User: My target is an acylphosphatase from Bacteroidota, and my binder is a nanobody.

Target: MNTAIQIYVSGTLWKRGFRFYSMQKAVEYGICGTVNYGESHHEIIIHAEGDEKAIEKFVQWCSVGSPSCRIKKIETKPVGFLNYKTFDIIEN

Starting nanobody: QVKLQQSGGGLVQPGGSLRLSCAASESIFRPYSMGWYRQAPGNQRELVATIGIVGSTKYADSVKGRFTISRDNAKNTVYLQMNNLEPGDTAVYYCNLREYYGLDYTYDYWGQGTQVTVSS

Predicted complex (target, then binder):
């Protein structure tokens, strides 16, 4: 069953590779969407579409992130499908 | 320390309905799932229903179509709507909250238990 969510990741994220590692994980799990910084470099926003079980594993990974990140908080909310075919970093 | 406060339960006739609630004492900053388990006298605790990180649900076969699990993330609360209750549903119902620490580790919190009794 496919689902679409937005993931809000808060913590120490700037220049620590989170976005690049998230791309690698998304490819590994078959997840499409986007990743970008939010209003500040203490927040990353992810749009994720894919298999429900894969999305749950991806969110679990986000709670740890890249080796040098420190994750403070994870929030998710359901969103509409945008039907992405790839997973891409979006520059702000 | 997260504490789970359960409410609801009680005595009901067969065919009746009850709604159980379980609220976490504080905001949960990690991904988590919630669920309901039950234990009848002389039996092991068994899964009734779970609701996952992104809202996916799973039910024991014995309750499918009669019970509905839902959650309110803003209130850190899970609900179990129990319809068409049968005497076999008589048990102590326990709320569970499972926090996820990456892919490898979890930690479980348990509520105090709520008696549900279905008798004519």
């Amino acid at each position: 069953m496919n689902t679409a969510i937005q993931i809000y990741v808060s913590g120490t994220l700037w220049k620590r590779g989170f976005r690049f590692y998230s791309m690698q994980k998304a490819v590994e799990y078959g997840i499409c969407g986007t990743v970008n910084y939010g209003e500040s470099h203490h927040e990353i926003i992810i749009h994720a579409e894919g298999d429900e079980k894969a999305i749950e594993k991806f969110v679990q990974w986000c709670s740890v992130g890249s080796p040098s990140c420190r994750i403070k908080k994870i929030e998710t909310k359901p969103v509409g499908f945008l039907n992405y075919k790839t997973f891409d970093i979006i520059e702000n | 320390q997260v504490k789970l406060q359960q409410s609801g339960g009680g005595l009901v006739q067969p065919g009746g309905s009850l709604r159980l609630s379980c609220a976490a004492s504080e905001s949960i900053f990690r991904p988590y799932s919630m669920g309901w388990y039950r234990q009848a006298p002389g039996n092991q605790r068994e899964l009734v229903a779970t609701i996952g990180i992104v809202g996916s649900t799973k039910y024991a076969d014995s309750v499918k179509g009669r019970f509905t699990i839902s959650r309110d993330n803003a209130k850190n609360t899970v609900y179990l709507q129990m319809n068409n209750l049968e005497p076999g549903d008589t048990a102590v119902y326990y709320c569970n909250l499972r926090e996820y620490y990456g892919l490898d580790y979890t930690y479980d919190y348990w509520g105090q238990g709520t008696q549900v009794t279905v008798s004519s």

Where is the site?

Model: It centers on the target helix running through Glu52, Glu56, Gln60 and Ser63, and includes neighboring strand residues such as Ile5 and Ile71 to Ile74. Numbering is sequential along each chain, with no antibody scheme. All structures and binding outcomes here are predictions, not measurements.

User: The binder's Val54, in CDR2, rests against target Ile5 and Glu56. Suppose someone swapped in tyrosine. Would that be an upgrade for binding?

Model: No, a large predicted downgrade, with no reliable binding pose. The ring is probably too bulky for the space between helix and strand.

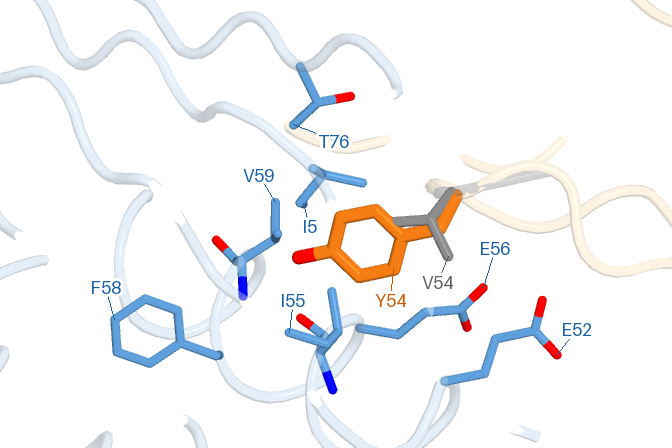
Tyrosine in place of Val54, overlaid on the parent's pose near target Ile5 and Glu56, with the old side chain gray, the new one orange and target residues blue. Only one of the repeated predictions is pictured each time, with dashes for its possible hydrogen bonds; the discussion ignores those that don't recur across predictions.

User: The binder's Tyr100, in CDR3, lies against target Gln60. Is aspartate there likely to be harmful?

Model: Yes, likely very harmful: no convincing complex emerges. A short, charged side chain presumably cannot replace the ring's broad packing surface.

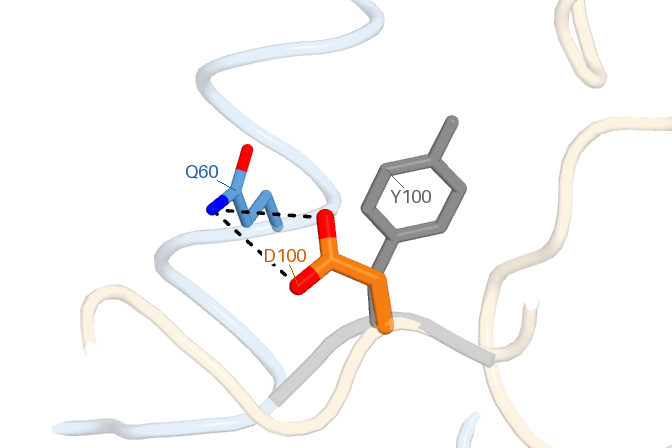
Aspartate in place of Tyr100, with target Gln60.

User: Classify this variant as enhancing, neutral or detrimental: serine in place of Phe29, and phenylalanine in place of both Tyr100 and Tyr101. In CDR1, Phe29 touches target Lys73 and forms a backbone hydrogen bond with target Ile74; Tyr100 meets target Gln60, and Tyr101 grazes target Ser63 and Val64.

Model: Detrimental, by prediction. Positions 29 and 100 keep their contacts, but Phe101 makes no lasting ones. The binder's Pro31 loses target Ile74, and its Gly102 loses a hydrogen bond to target Ser63. No single mutation can be blamed.

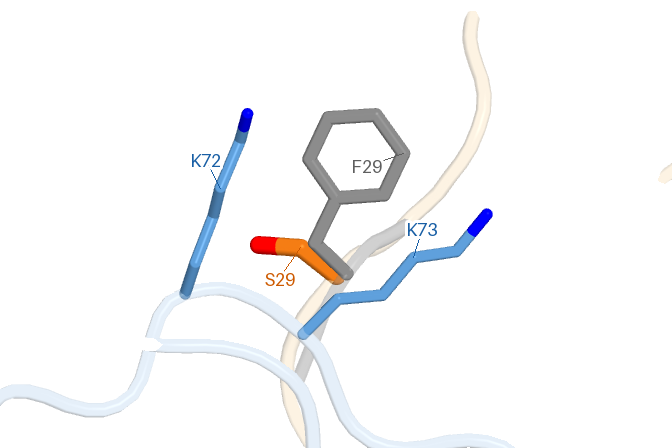
Serine in place of Phe29, with target Lys72 and Lys73.

User: The binder's Ser56, in CDR2, touches target Glu52 and hydrogen-bonds to target Glu56. What is the expected outcome of lysine there?

Model: Likely severely impaired relative to the parent sequence, with no dependable pose. Its charge complements the glutamates, so length may be the problem.

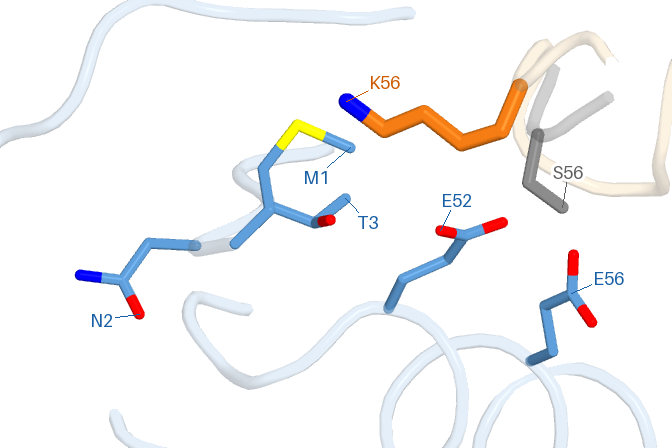
Lysine in place of Ser56, with target Glu52 and Glu56.

User: Does combining histidine in place of Phe29, lysine in place of Pro31 and arginine in place of Ser56 damage the interface? The originals touch, respectively, target Lys73 and Ile74; Val59, Ser63 and Ile74; and the two glutamates.

Model: Yes, binding likely suffers badly, and no pose is trustworthy. Losing proline's packing or crowding position 56 could each contribute, but the effects cannot be separated.

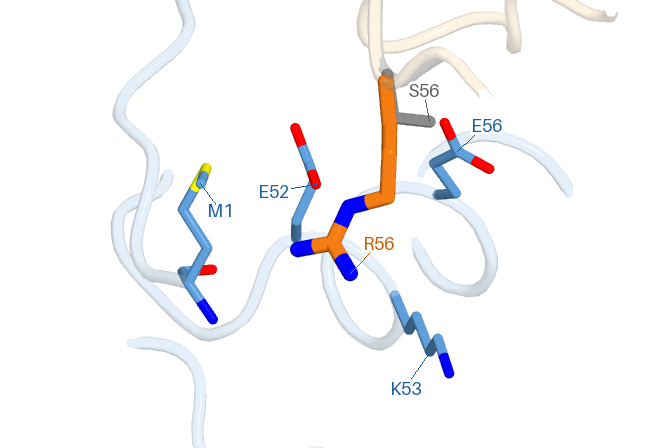
Arginine in place of Ser56, overlaid on the parent's pose near target Glu52 and Glu56.

User: Is aspartate in place of Ser56, beside those same target glutamates, an upgrade over the parent sequence?

Model: No, it's a steep predicted downgrade, without a credible pose. A carboxylate probably repels the two acidic neighbors.

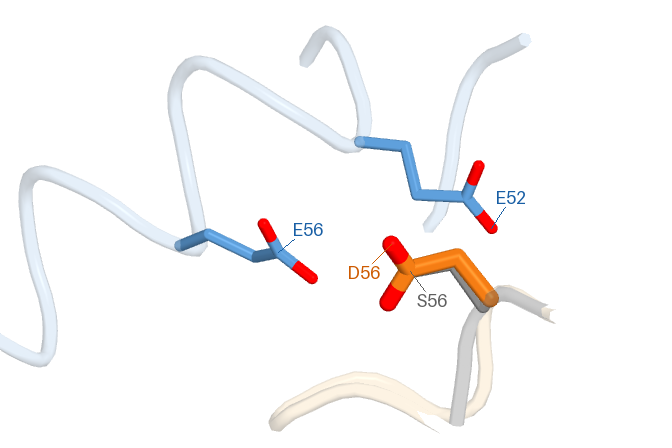
Aspartate in place of Ser56, with target Glu52 and Glu56.

User: The binder's Arg30, in CDR1, hydrogen-bonds to the backbone of target Ser63. Would swapping in phenylalanine be an upgrade?

Model: Yes, a predicted upgrade, and this becomes the parent sequence. The ring settles against target Ser63, Ile71 and Lys72, suggesting that this patch rewards nonpolar packing. The binder's Val54, Tyr100 and Gly102 also gain backbone hydrogen bonds to target Glu56, Ser63 and Gln60, respectively.

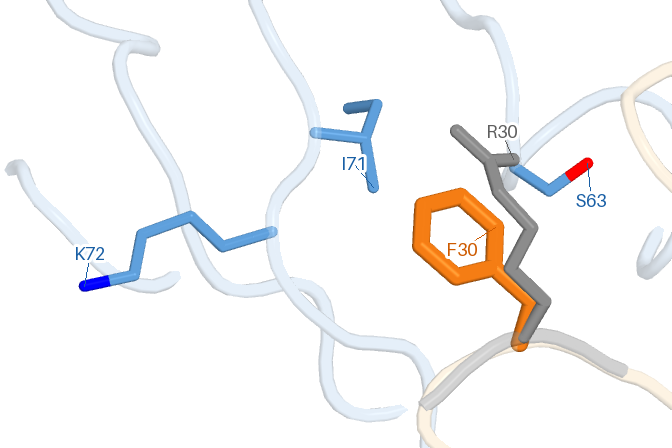
Phenylalanine in place of Arg30, with target Ser63, Ile71 and Lys72.

User: Is serine in place of Phe29, alone, likely to be harmful, given that residue's contacts with target Lys73 and Ile74?

Model: No, likely neutral, so the parent stays. Both contacts survive, although the binder's Gly102 loses its bond to target Gln60. The Ile74 bond joins two backbones, which may explain why the ring is dispensable.

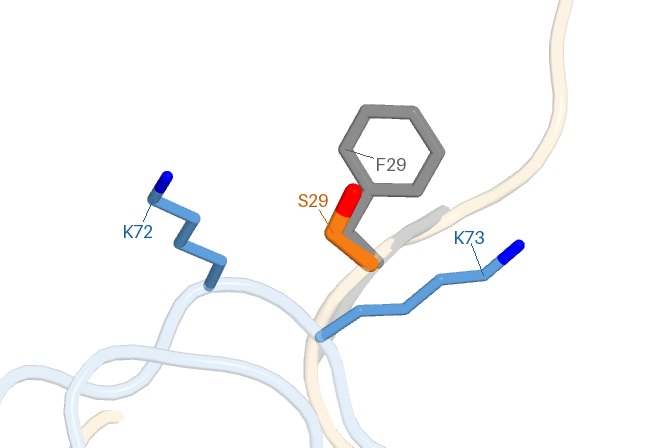
Serine in place of Phe29, with target Lys72 and Lys73.

User: How would you classify arginine in place of Tyr101, which only brushes target Ser63 and Val64?

Model: Detrimental, as modelled. Arginine just reaches target Ser63, while the binder's Gly102 loses its bonds to target Gln60 and Ser63, and Pro31 slips off Ser63. The effect may be indirect, through the shape of this particular loop.

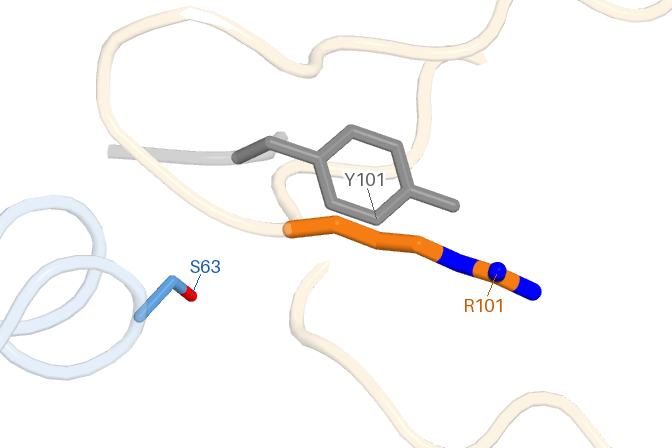
Arginine in place of Tyr101, with target Ser63.

User: Report the expected outcome of threonine in place of Ser56, which contacts target Glu52 and Glu56.

Model: Likely comparable to the parent, which is retained. Threonine hydrogen-bonds to both glutamates, plausibly because it keeps a hydroxyl while adding little bulk.

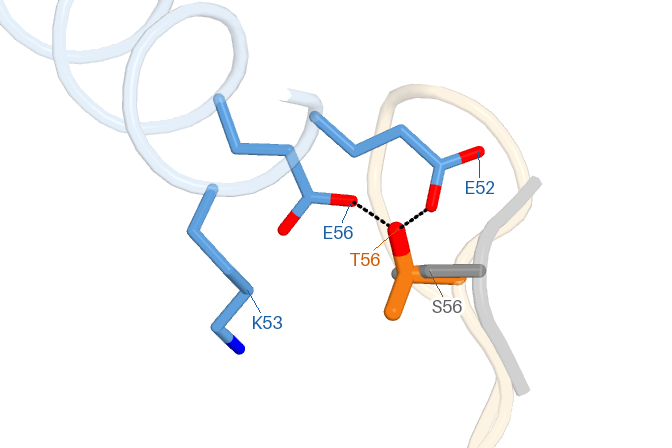
Threonine in place of Ser56, with target Glu52, Lys53 and Glu56.

User: Can you tell me whether serine in place of Phe29, arginine in place of Tyr101 and valine in place of Leu103 together damage the interface? Phe29 meets target Lys73 and Ile74, Tyr101 skims target Ser63 and Val64, and Leu103 leans on target Lys57.

Model: No, they likely benefit binding, and all three enter the parent sequence. Positions 29 and 101 touch what they did before. Val103 now sits against target Gln60 and Trp61, and the binder's Asp104 gains a salt bridge to target Lys57 and a backbone hydrogen bond to Gln60. The binder's Phe30, Pro31 and Gly102 each lose a contact.

Alone, the serine is predicted to be neutral and the arginine harmful, but valine has no solo variant. The gain belongs to the combination, perhaps through a reseated CDR3.

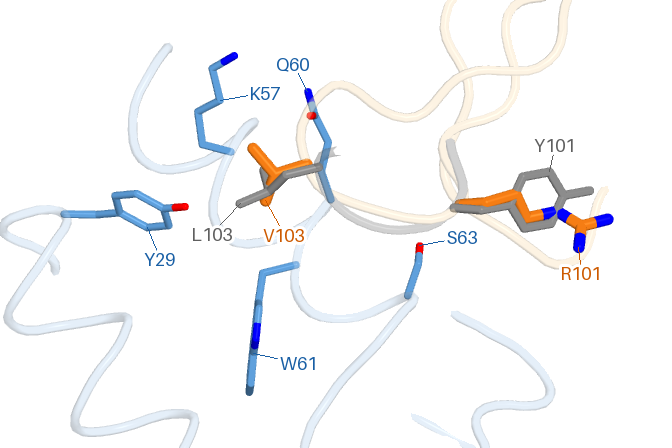
Valine in place of Leu103 and arginine in place of Tyr101, with target Lys57, Gln60, Trp61 and Ser63.

User: The binder's Ile53, in CDR2, nestles against target Glu56, Val59 and Gln60, and its backbone hydrogen-bonds to Glu56. Is lysine there an upgrade?

Model: No, it's a major predicted downgrade, with no reliable pose. It probably forces a charge into a spot suited to nonpolar packing.

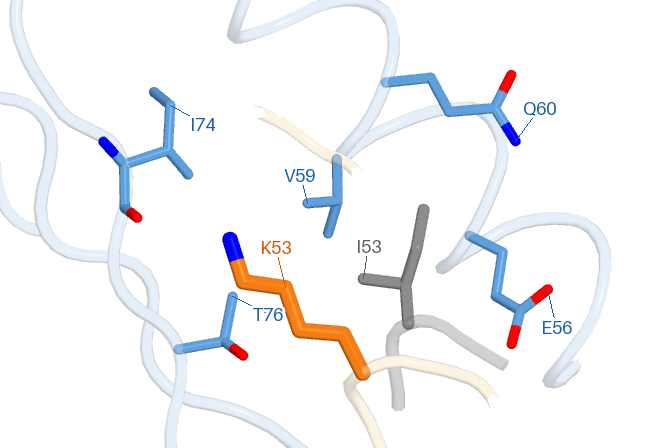
Lysine in place of Ile53, overlaid on the parent's pose near target Glu56, Val59 and Gln60.

User: Suppose valine goes in place of Ile53, with those same contacts, and phenylalanine in place of both Arg101 and Gly102, which lightly touch the target around Ser63 and Val64. An upgrade?

Model: No, a large predicted downgrade, again without a convincing complex. Reduced packing at 53 or lost glycine flexibility might matter, but neither is isolated.

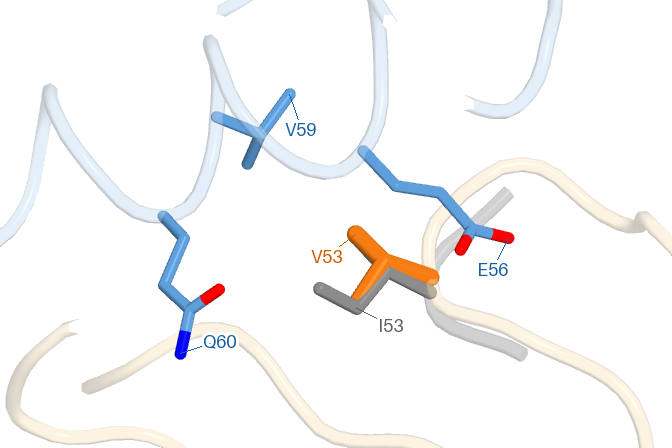
Valine in place of Ile53, with target Glu56, Val59 and Gln60.

User: In this parent, Ser56 still contacts target Glu52 and Glu56. Is threonine there likely to be harmful?

Model: No, likely neutral, and it is not adopted. It bonds only to Glu52, so the Glu56 bond seems expendable.

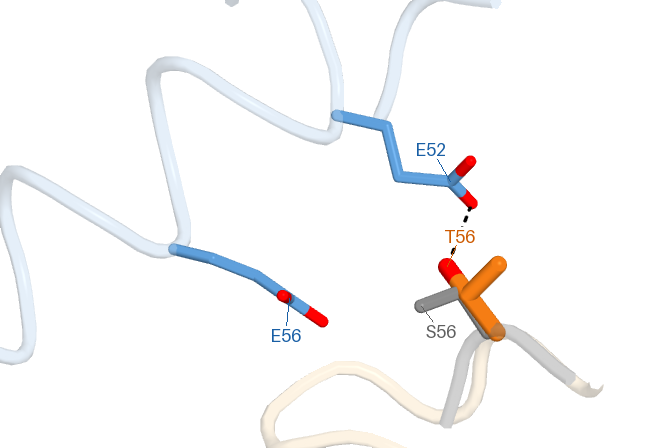
Threonine in place of Ser56, with target Glu52 and Glu56.

User: Classify lysine in place of Arg98, a CDR3 residue with no persistent target contact.

Model: Enhancing, in the prediction, so it joins the parent sequence. Lysine makes no lasting contact either, though the binder's Phe30 regains target Lys72. The contacts do not really explain the gain.

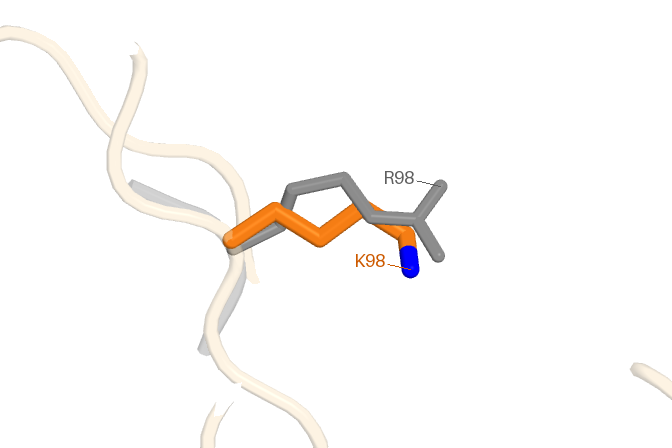
Lysine in place of Arg98, with no target residue close enough to draw.

User: With Lys98 present, what is expected of threonine in place of Ser56, next to target Glu52 and Glu56?

Model: Likely comparable again, so serine stays. Threonine's hydroxyl bonds to Glu52, apparently an adequate substitute.

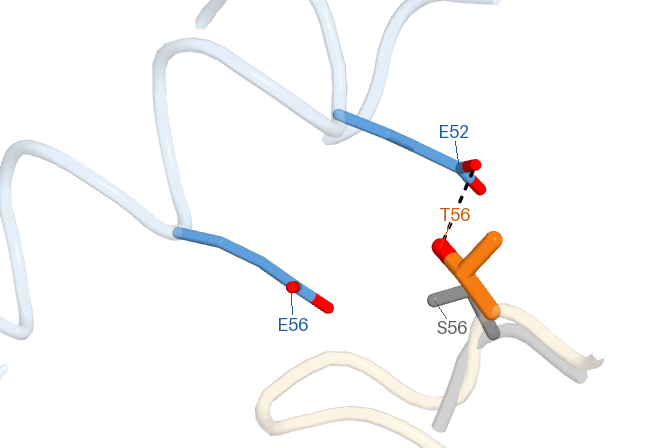
Threonine in place of Ser56, shown beside target Glu52 and Glu56.

User: Does glycine in place of Ser56, removing the side chain that meets those target glutamates, damage the interface?

Model: No, binding likely holds, and the parent is unchanged. Glycine bonds to target Glu52 through its backbone. Being small and uncharged seems to matter more here than having a hydroxyl.

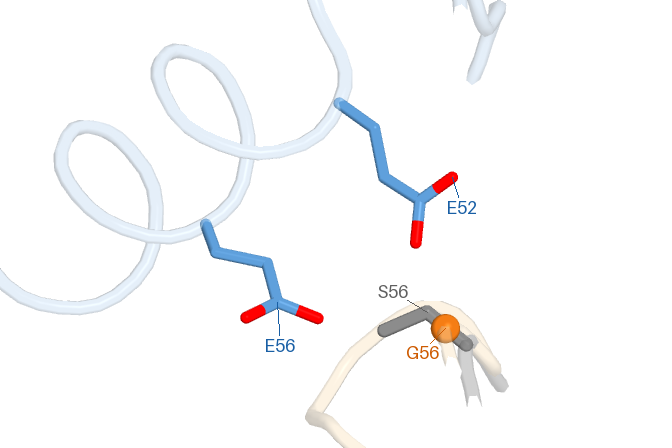
Glycine in place of Ser56, with target Glu52 and Glu56.

User: The binder's Gly52, in CDR2, hardly reaches target Glu56. Is isoleucine there an upgrade?

Model: Yes, it's a predicted upgrade, and it is kept. Isoleucine presses against target Glu52 and Glu56, probably filling a gap along their carbon chains. The binder's Lys58 also gains a salt bridge to target Glu52.

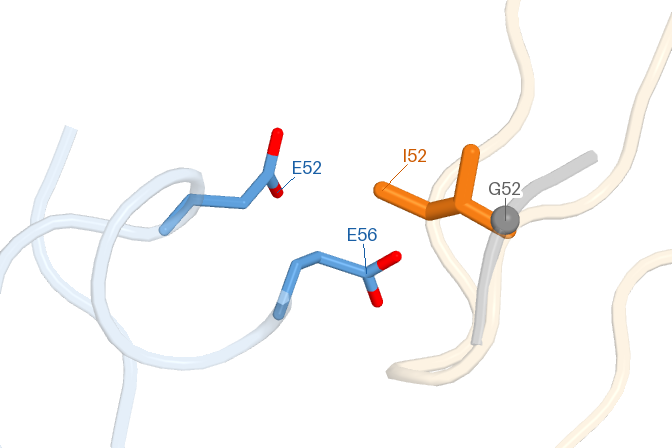
Isoleucine in place of Gly52, with target Glu52 and Glu56.

User: Which design is best overall?

Model: That last variant, which carries Ser29, Phe30, Ile52, Lys98, Arg101 and Val103. It is predicted to bind far better than the start, with a confidently modelled interface.

Final nanobody: QVKLQQSGGGLVQPGGSLRLSCAASESISFPYSMGWYRQAPGNQRELVATIIIVGSTKYADSVKGRFTISRDNAKNTVYLQMNNLEPGDTAVYYCNLKEYRGVDYTYDYWGQGTQVTVSS

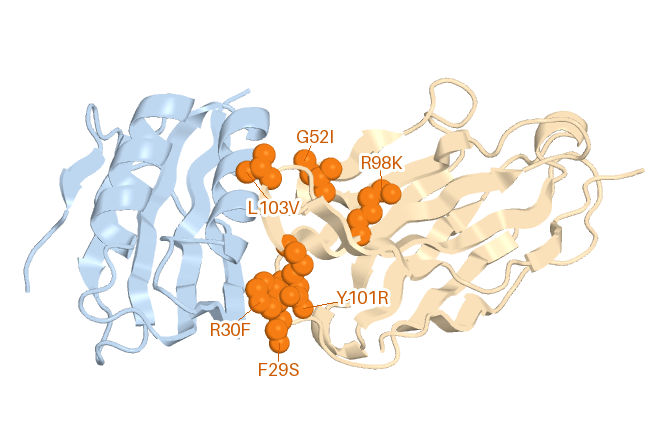
The final complex, with the target pale blue, the binder pale orange and side chains that differ from the start as orange spheres.

User: What does this target want from a binder?

Model: The predictions favor nonpolar packing along the target helix, flanked by salt bridges. In CDR1, that means an aromatic at binder position 30 against target Ser63, Ile71 and Lys72, and Pro31 against target Val59 and Ile74. Position 29 bonds through its backbone and can be small.

In CDR2, they favor branched aliphatic residues at 52, 53 and 54 around target Glu56, a small uncharged residue at 56, and Lys58 pairing with target Glu52. In CDR3, they favor Tyr100 on target Gln60 and, as part of a combination, Val103 by target Trp61 with Asp104 pairing with target Lys57.

They disfavor lysine at binder position 53, a bulky ring at 54, aspartate at 100, and either charge at 56, however inviting the target's glutamates look.